Our target is the MoaF-like domain-containing protein from Brevibacillus.

Target sequence: MHPDFQYVQYSHPLPIYAGRTFRYDYDDGNVFIIHFFDATHRHDEGIAGPHKGFNGYYTFNYVEIDPCVYFMYWLEEVYTVSQVADFNRMLVYTHYTYDEQGVRKSLFHSGTITELY

Starting nanobody, numbered sequentially along the chain: QVQLVESGGGLVQAGGSLRLSCAASGRTSDLGAVGWFRQAQGKEREFVATITRITGFTYYTNSVKGRFTISRDDATNTVYLQMNSLKPEDTAIYYCAALRYRSGYYVNTEDSYDYWGQGTQVTVSS

Predicted complex (target, then binder):
């Protein structure tokens, strides 16, 4: 799936995650199921941890910062989210910020990626 | 706009089984999840199980996990709750509930649900 010459591709091919589903197991006990509908639309579903039962549908932005490594960022109802998804090493790194009673807070967690089929 | 009709409740002995059905009608195309809550006499209504439309992922409260199975039939817009190994503490009015898609919600929180059925009684005798 990882081509030797991705630079011979003209135009913007779909990122490798498009149309695929993944499980993110975070180091804080959160587990999410992420379905990517296409390059910029996702469904995030919390199945364990403090966010168990969460379901969100987001339009997100991305930059491919290395082959199969994506910097993703988007807004949620409460959170501003920045995320690196490394589909070579199957690792995810997520930073998010929010306001709590007028105080800006920052959280980070990281975890592993498993593809679901 | 959406109507939910439960069926399948009744009286059953401990260790027995029942299957509840929830038929959804009306504008069902934008529902994000359909699930079940229950209310025992003198208690608050509590989450039991939900199935999400996009992934089909299932959520269960801990006390029913391994005993109850939620499933759906998209052709008939019907969600089922198969309840096995029933215990007297499962006695309650069981409500079907549905929620509409939106930017963020929790499927295990009563306040997320927009539509409710009238409820069906499940009684488990010892």
């Amino acid at each position: 799936m990882h081509p030797d010459f991705q630079y011979v591709q003209y135009s913007h091919p779909l990122p490798i995650y498009a149309g695929r589903t993944f499980r993110y197991d975070y180091d804080d006990g959160n587990v999410f199921i992420i379905h990517f509908f296409d390059a910029t639309h996702r469904h995030d579903e919390g199945i364990a941890g403090p966010h168990k039962g969460f379901n969100g549908y987001y339009t997100f932005n991305y930059v491919e910062i290395d082959p199969c490594v994506y910097f993703m960022y988007w807004l949620e109802e409460v959170y501003t989210v920045s995320q690196v998804a490394d589909f070579n090493r199957m690792l995810v790194y997520t930073h998010y910020t929010y306001d709590e009673q007028g105080v800006r807070k920052s959280l980070f967690h990281s975890g592993t990626i498993t593809e679901l089929y | 706009q959406v109507q939910l009709v439960e069926s399948g409740g009744g009286l059953v002995q401990a260790g027995g089984s029942l299957r509840l059905s929830c038929a959804a009608s009306g504008r069902t195309s934008d529902l994000g999840a359909v699930g079940w809550f229950r209310q025992a006499q003198g208690k608050e209504r509590e989450f039991v199980a939900t199935i999400t439309r996009i992934t089909g992922f299932t959520y269960y409260t801990n006390s029913v996990k391994g005993r109850f199975t939620i499933s759906r039939d998209d052709a008939t817009n019907t969600v089922y709750l198969q309840m096995n190994s029933l215990k007297p503490e499962d006695t309650a009015i069981y409500y079907c509930a549905a929620l509409r898609y939106r930017s963020g919600y929790y499927v295990n929180t009563e306040d997320s649900y927009d539509y409710w059925g009238q409820g069906t009684q499940v009684t488990v005798s010892s």

Every structure and every effect on binding here is a model's presumably reasonable guess, and none has been measured.

## Variant 1: Position 103

Basically, changing the nanobody's Ser103 to Glu pushes predicted binding nowhere. This CDR3 residue trades a hydrogen bond to target Glu77 for packing and a backbone hydrogen bond with target Tyr58, while neighboring Gly104 loses its own bond to Glu77. The gains and losses seem to cancel, so the starting design remains our baseline.

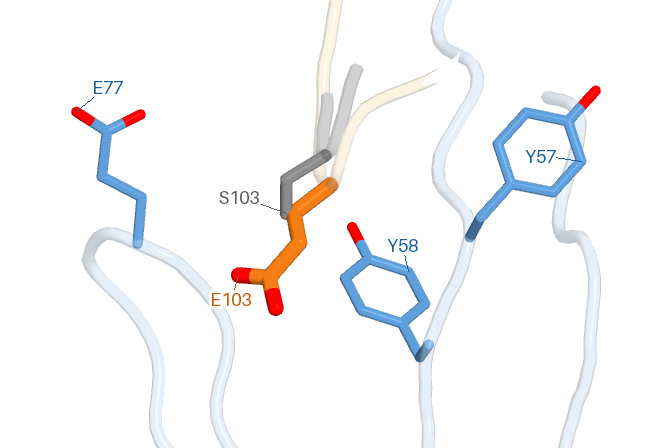
Ser103 to Glu near target Tyr57, Tyr58 and Glu77, with the old side chain gray, the new one orange and the target's residues blue. Each close-up shows one of several predicted models, with close polar atoms joined by dashes; the discussion ignores those that don't recur across predictions.

## Variant 2: Position 105

Tyr105 to Glu, also in CDR3, improves predicted binding. The tyrosine packs against target Asn55 and Tyr57 and hydrogen-bonds to the latter. Glutamate keeps only the backbone pairing with Asn55, though binder Thr55 picks up packing on target Glu45. These contacts don't really explain the gain, but we have a new baseline.

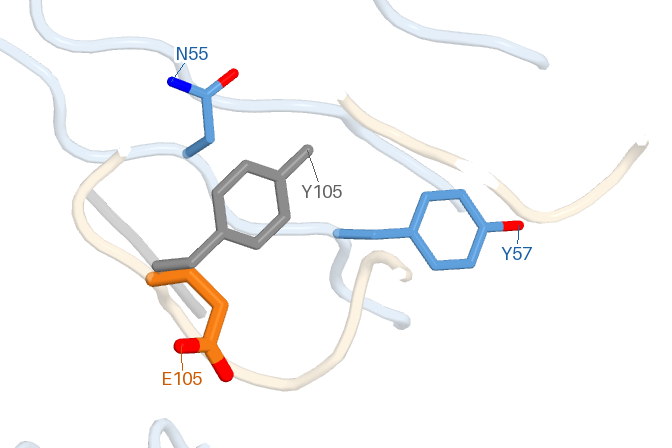
Tyr105 to Glu beside target Asn55 and Tyr57.

## Variant 3: Position 55

With Thr55 to Lys in CDR2, predicted binding falls sharply. Threonine nestles against target Ile33 and Glu45 and hydrogen-bonds to that glutamate. You might expect lysine to suit an acidic neighbor, yet the model finds no convincing complex. Presumably this spot needs something short, and we keep threonine.

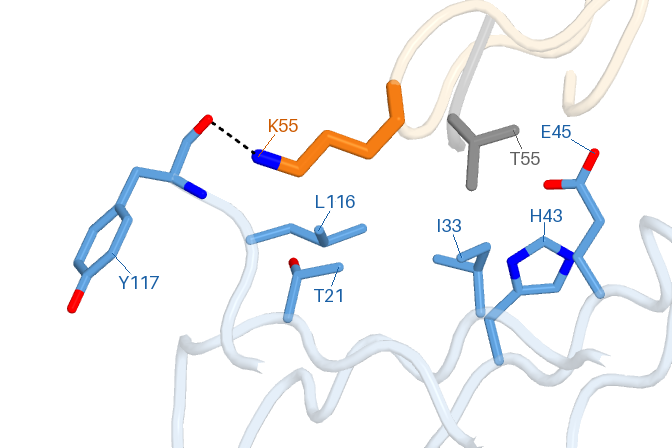
Thr55 to Lys among target residues including Ile33, His43 and Glu45.

## Variant 4: Positions 52, 104 and 106

Basically, combining Thr52 to Val, Gly104 to Ile and Tyr106 to Trp pushes predicted binding far downward. Valine cannot make CDR2 Thr52's hydrogen bond to target Glu45, isoleucine adds bulk near the target's strand, and tryptophan lacks the hydroxyl that Tyr106 offers target His51. No reliable pose emerges, and we can't apportion the blame. The baseline stands.

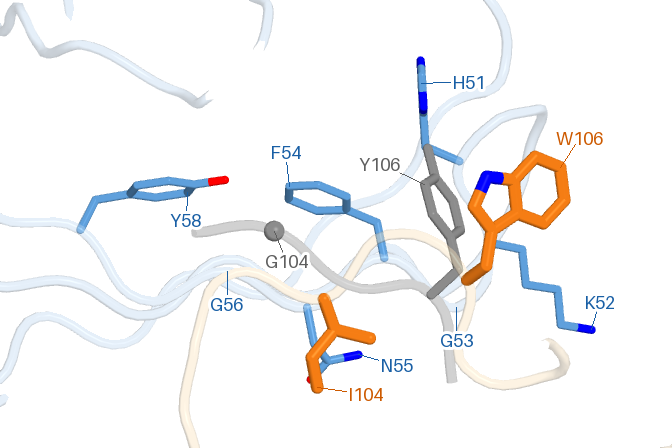
Tyr106 to Trp and Gly104 to Ile, laid onto the earlier pose near target His51, Phe54 and Tyr58.

## Variant 5: Position 106

Tyr106 to Trp, now alone, weakens predicted binding. This CDR3 tyrosine hydrogen-bonds to target His51 and rests against both His51 and Phe54. With tryptophan the placement becomes uncertain, which suggests that being aromatic isn't enough. We stay with tyrosine.

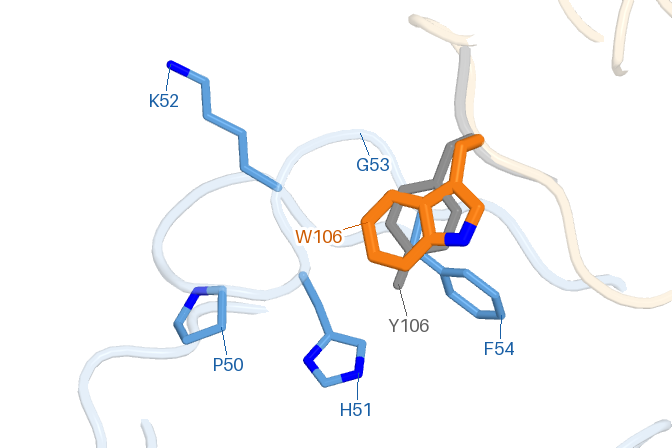
Tyr106 to Trp beside target His51 and Phe54.

## Variant 6: Positions 103, 106 and 107

With Ser103 to Leu, Tyr106 to Ile and Val107 to Pro in place, predicted binding falls steeply. Ser103 only grazes the target, but Tyr106 holds target His51, and Val107 pairs its backbone with target Gly53. Proline has no amide hydrogen for such pairing, though any of these mutations could be why the nanobody no longer docks convincingly. We keep none.

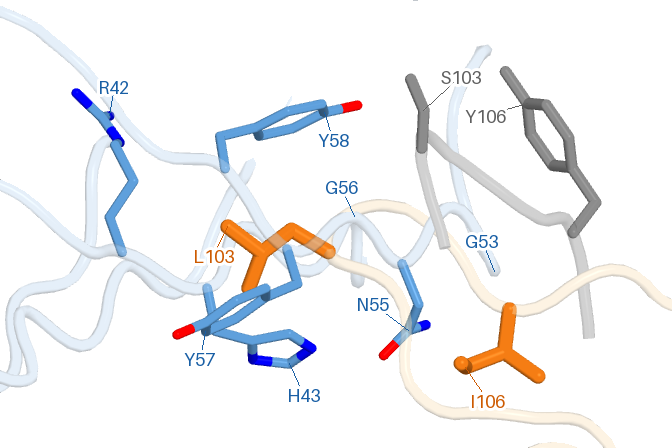
Tyr106 to Ile and Ser103 to Leu, laid onto the earlier pose, with target Gly53, Asn55 and Tyr58 among the residues drawn.

## Variant 7: Position 104

Basically, Gly104 to Tyr pushes predicted binding a long way downward. This CDR3 glycine just brushes target Phe54, Asn55, Gly56 and Tyr58, so it looks like an opening for new contacts. But tyrosine leaves no trustworthy pose. Perhaps there is no room, or the loop needs glycine's flexibility. Glycine stays.

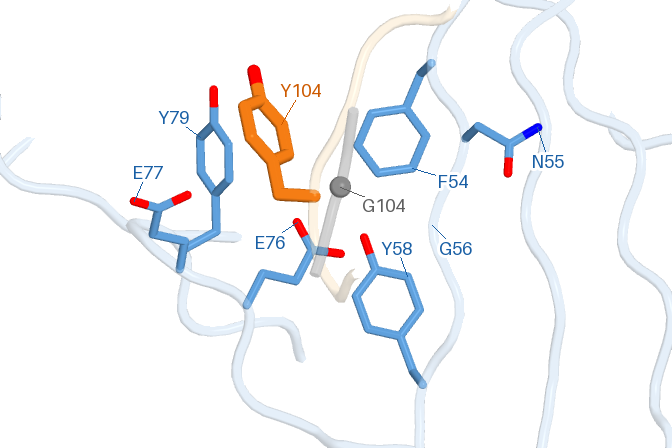
Gly104 to Tyr near target Phe54, Asn55, Gly56 and Tyr58.

## Variant 8: Position 54

Ile54 to Val has essentially no effect on predicted binding. In CDR2, isoleucine packs on target Phe37 and His43, and valine touches both, plus His35. Either branched hydrophobic side chain appears to suit this ring-lined patch, so the baseline is unchanged.

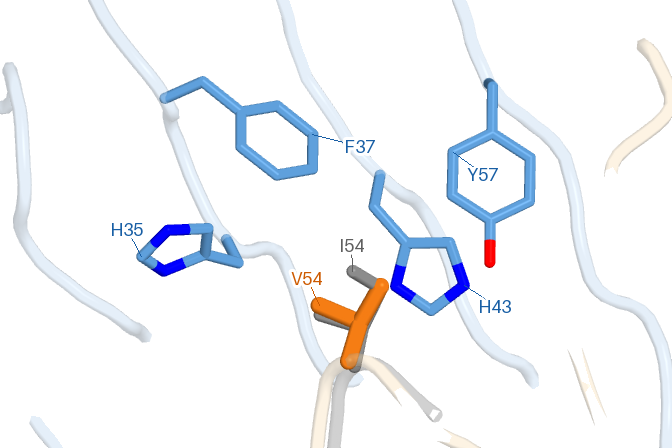
Ile54 to Val against target His35, Phe37 and His43.

## Variant 9: Positions 32, 101 and 103

With Gly32 to Asp, Tyr101 to Leu and Ser103 to Glu in place, predicted binding rises. In CDR1, where glycine had no steady contact, Asp32 hydrogen-bonds to target His43 and packs on it and Asn55. In CDR3, Leu101 retains the contact with target Tyr57 and adds His43, while Glu103 settles on Tyr58. Binder Arg102 also gains a backbone pairing with Tyr57.

Glu103 alone was neutral on the starting design, but we can't separate the contributions here. All three join the baseline.

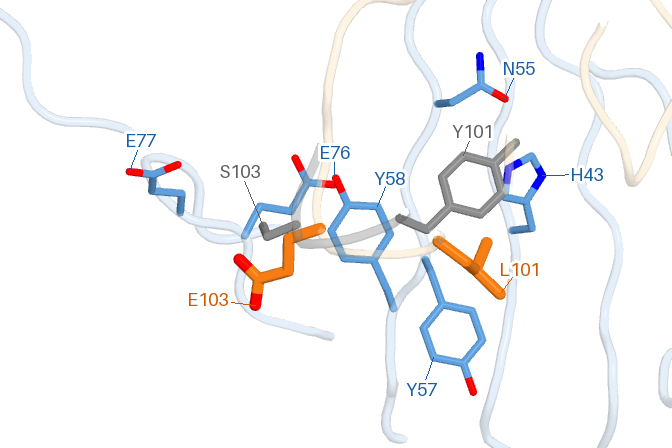
Ser103 to Glu and Tyr101 to Leu near target His43, Tyr57 and Tyr58.

## Variant 10: Position 106

Basically, Tyr106 to Gln pushes predicted binding steeply downward. Glutamine can hydrogen-bond, but it has no ring to lay against target His51, Gly53 and Phe54, and the model cannot settle on a pose. Polarity alone seems insufficient, so tyrosine remains.

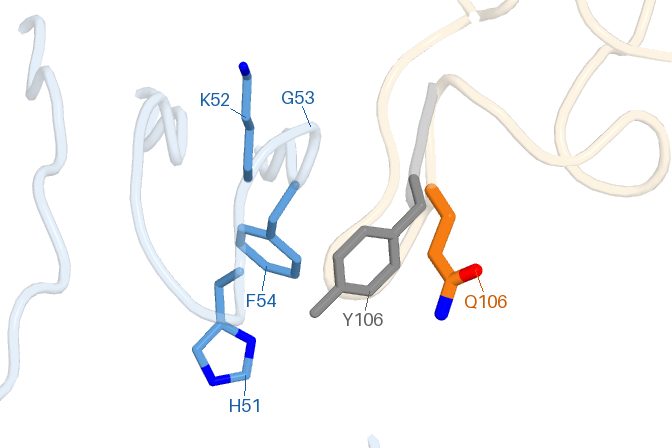
Tyr106 to Gln, laid onto the earlier pose beside target His51, Gly53 and Phe54.

## Variant 11: Position 105

Glu105 to Arg improves predicted binding. The backbone pairing with target Asn55 survives, and arginine adds a salt bridge to target Glu77, although binder Asp32 loses its packing on Asn55. A positive charge plausibly suits that acidic loop better than a negative one. This becomes the baseline.

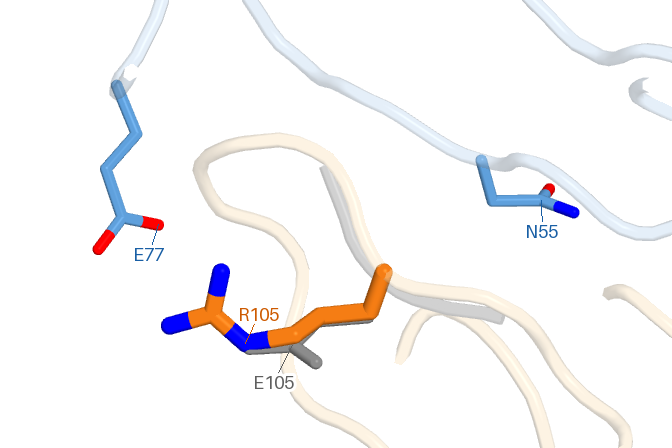
Glu105 to Arg with target Asn55 and Glu77.

## Variant 12: Position 106

With Tyr106 to Lys in place, predicted binding falls. Lysine still lies along target His51 and Phe54 and touches Gly53, and binder Val107 gains contact with target Asn55. But the hydrogen bond to His51 is gone. This site seems to want ring and hydroxyl together, so we keep tyrosine.

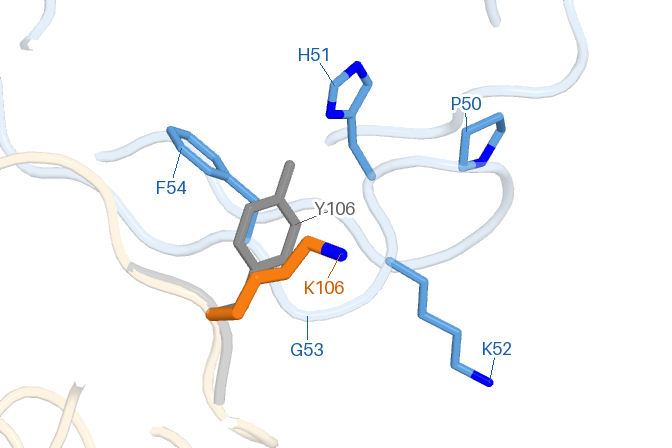
Tyr106 to Lys along target His51, Gly53 and Phe54.

## Variant 13: Position 104

Basically, Gly104 to Val pushes predicted binding far downward. In this baseline, the glycine backbone hydrogen-bonds to target Tyr58. Valine is much smaller than tyrosine, yet again no dependable complex forms, suggesting that even modest bulk disrupts this stretch. We discard it.

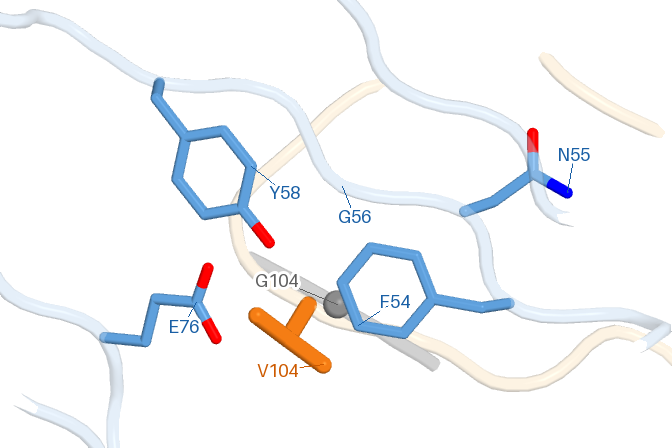
Gly104 to Val near target Asn55, Gly56 and Tyr58.

## Variant 14: Position 59

Tyr59 to Asp weakens predicted binding. This CDR2 tyrosine hydrogen-bonds to target Glu45 and packs on Lys52 and Gly53. Aspartate swaps all that for a salt bridge to Lys52, while binder Val107 picks up target Asn55. The charge pair apparently can't repay the loss, perhaps because it also puts an acid near Glu45. The baseline holds.

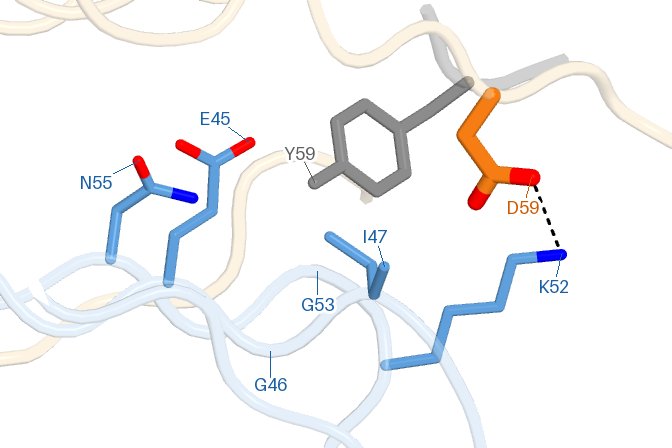
Tyr59 to Asp near target Glu45, Lys52 and Gly53.

## Variant 15: Positions 55, 59 and 102

With Thr55 to Arg, Tyr59 to Arg and Arg102 to Phe in place, predicted binding falls heavily. Two hydroxyl partners of target Glu45 are replaced at once, along with the residue whose backbone pairs with target Tyr57. The model offers no credible arrangement, so no single cause can be identified. We carry nothing forward.

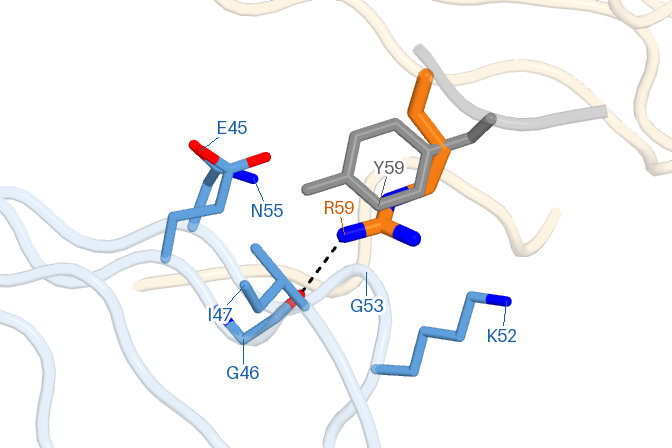
Tyr59 to Arg near target Glu45, Ile47 and Lys52.

## Variant 16: Position 102

Basically, Arg102 to Phe by itself pushes predicted binding sharply downward. The backbone pairing with target Tyr57 disappears, phenylalanine finds no steady contact, and the nanobody adopts a different pose. Since arginine binds through its backbone, the ring may act by disturbing CDR3's shape. We leave it out.

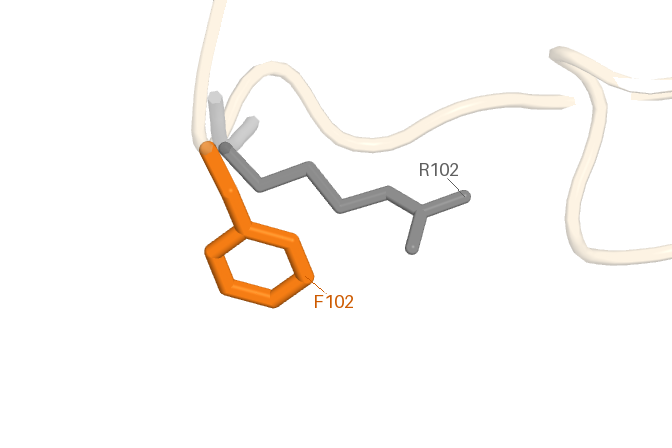
Arg102 to Phe, with the old binder laid onto the new pose and no target residue close enough to draw.

## Variant 17: Position 102

Arg102 to Gly improves predicted binding. Glycine preserves the backbone pairing with target Tyr57, and neighboring Glu103 gains a hydrogen bond to target Tyr58. Extra flexibility may let the loop seat itself better. We keep this mutation.

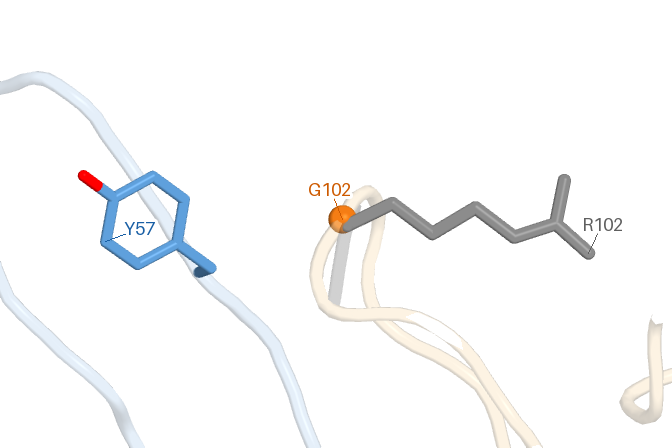
Arg102 to Gly beside target Tyr57.

## What the target wants

That last variant is our best overall, with a confidently modelled interface and predicted binding far better than at the start. It carries Gly32 to Asp, Tyr101 to Leu, Arg102 to Gly, Ser103 to Glu and Tyr105 to Arg.

Final sequence: QVQLVESGGGLVQAGGSLRLSCAASGRTSDLDAVGWFRQAQGKEREFVATITRITGFTYYTNSVKGRFTISRDDATNTVYLQMNSLKPEDTAIYYCAALRLGEGRYVNTEDSYDYWGQGTQVTVSS

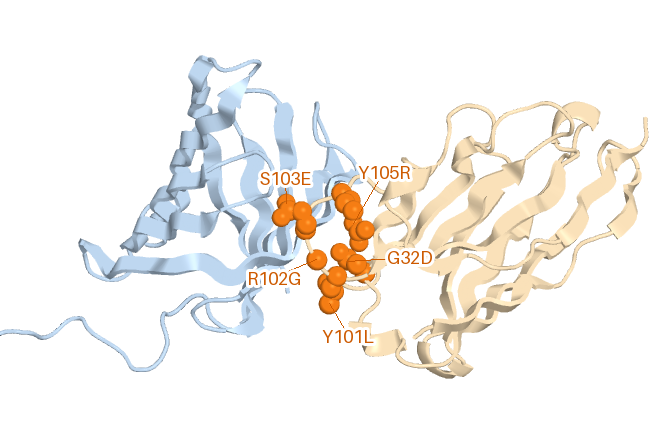
The final complex, with the target pale blue, the binder pale orange and side chains that differ from the start as orange spheres.

So what do the predictions favor? First, a CDR3 backbone running along the target's strand, with binder positions 102, 105 and 107 pairing with target Tyr57, Asn55 and Gly53. Glycine does best at 102 and 104, and Tyr106, against target His51 and Phe54, beats every replacement tried. Arginine leads at 105, although its salt bridge is absent from the final model.

Second, they favor hydroxyls around target Glu45, supplied by binder Thr52, Thr55 and Tyr59, with isoleucine or valine at 54 against target Phe37. Asp32, Leu101 and Glu103 help as a set, reaching target His43, Tyr57 and Tyr58.

Finally, the predictions argue against bulk at binder position 104, phenylalanine at 102, and trading Thr55 or Tyr59 for a charged residue simply because an opposite charge lies nearby.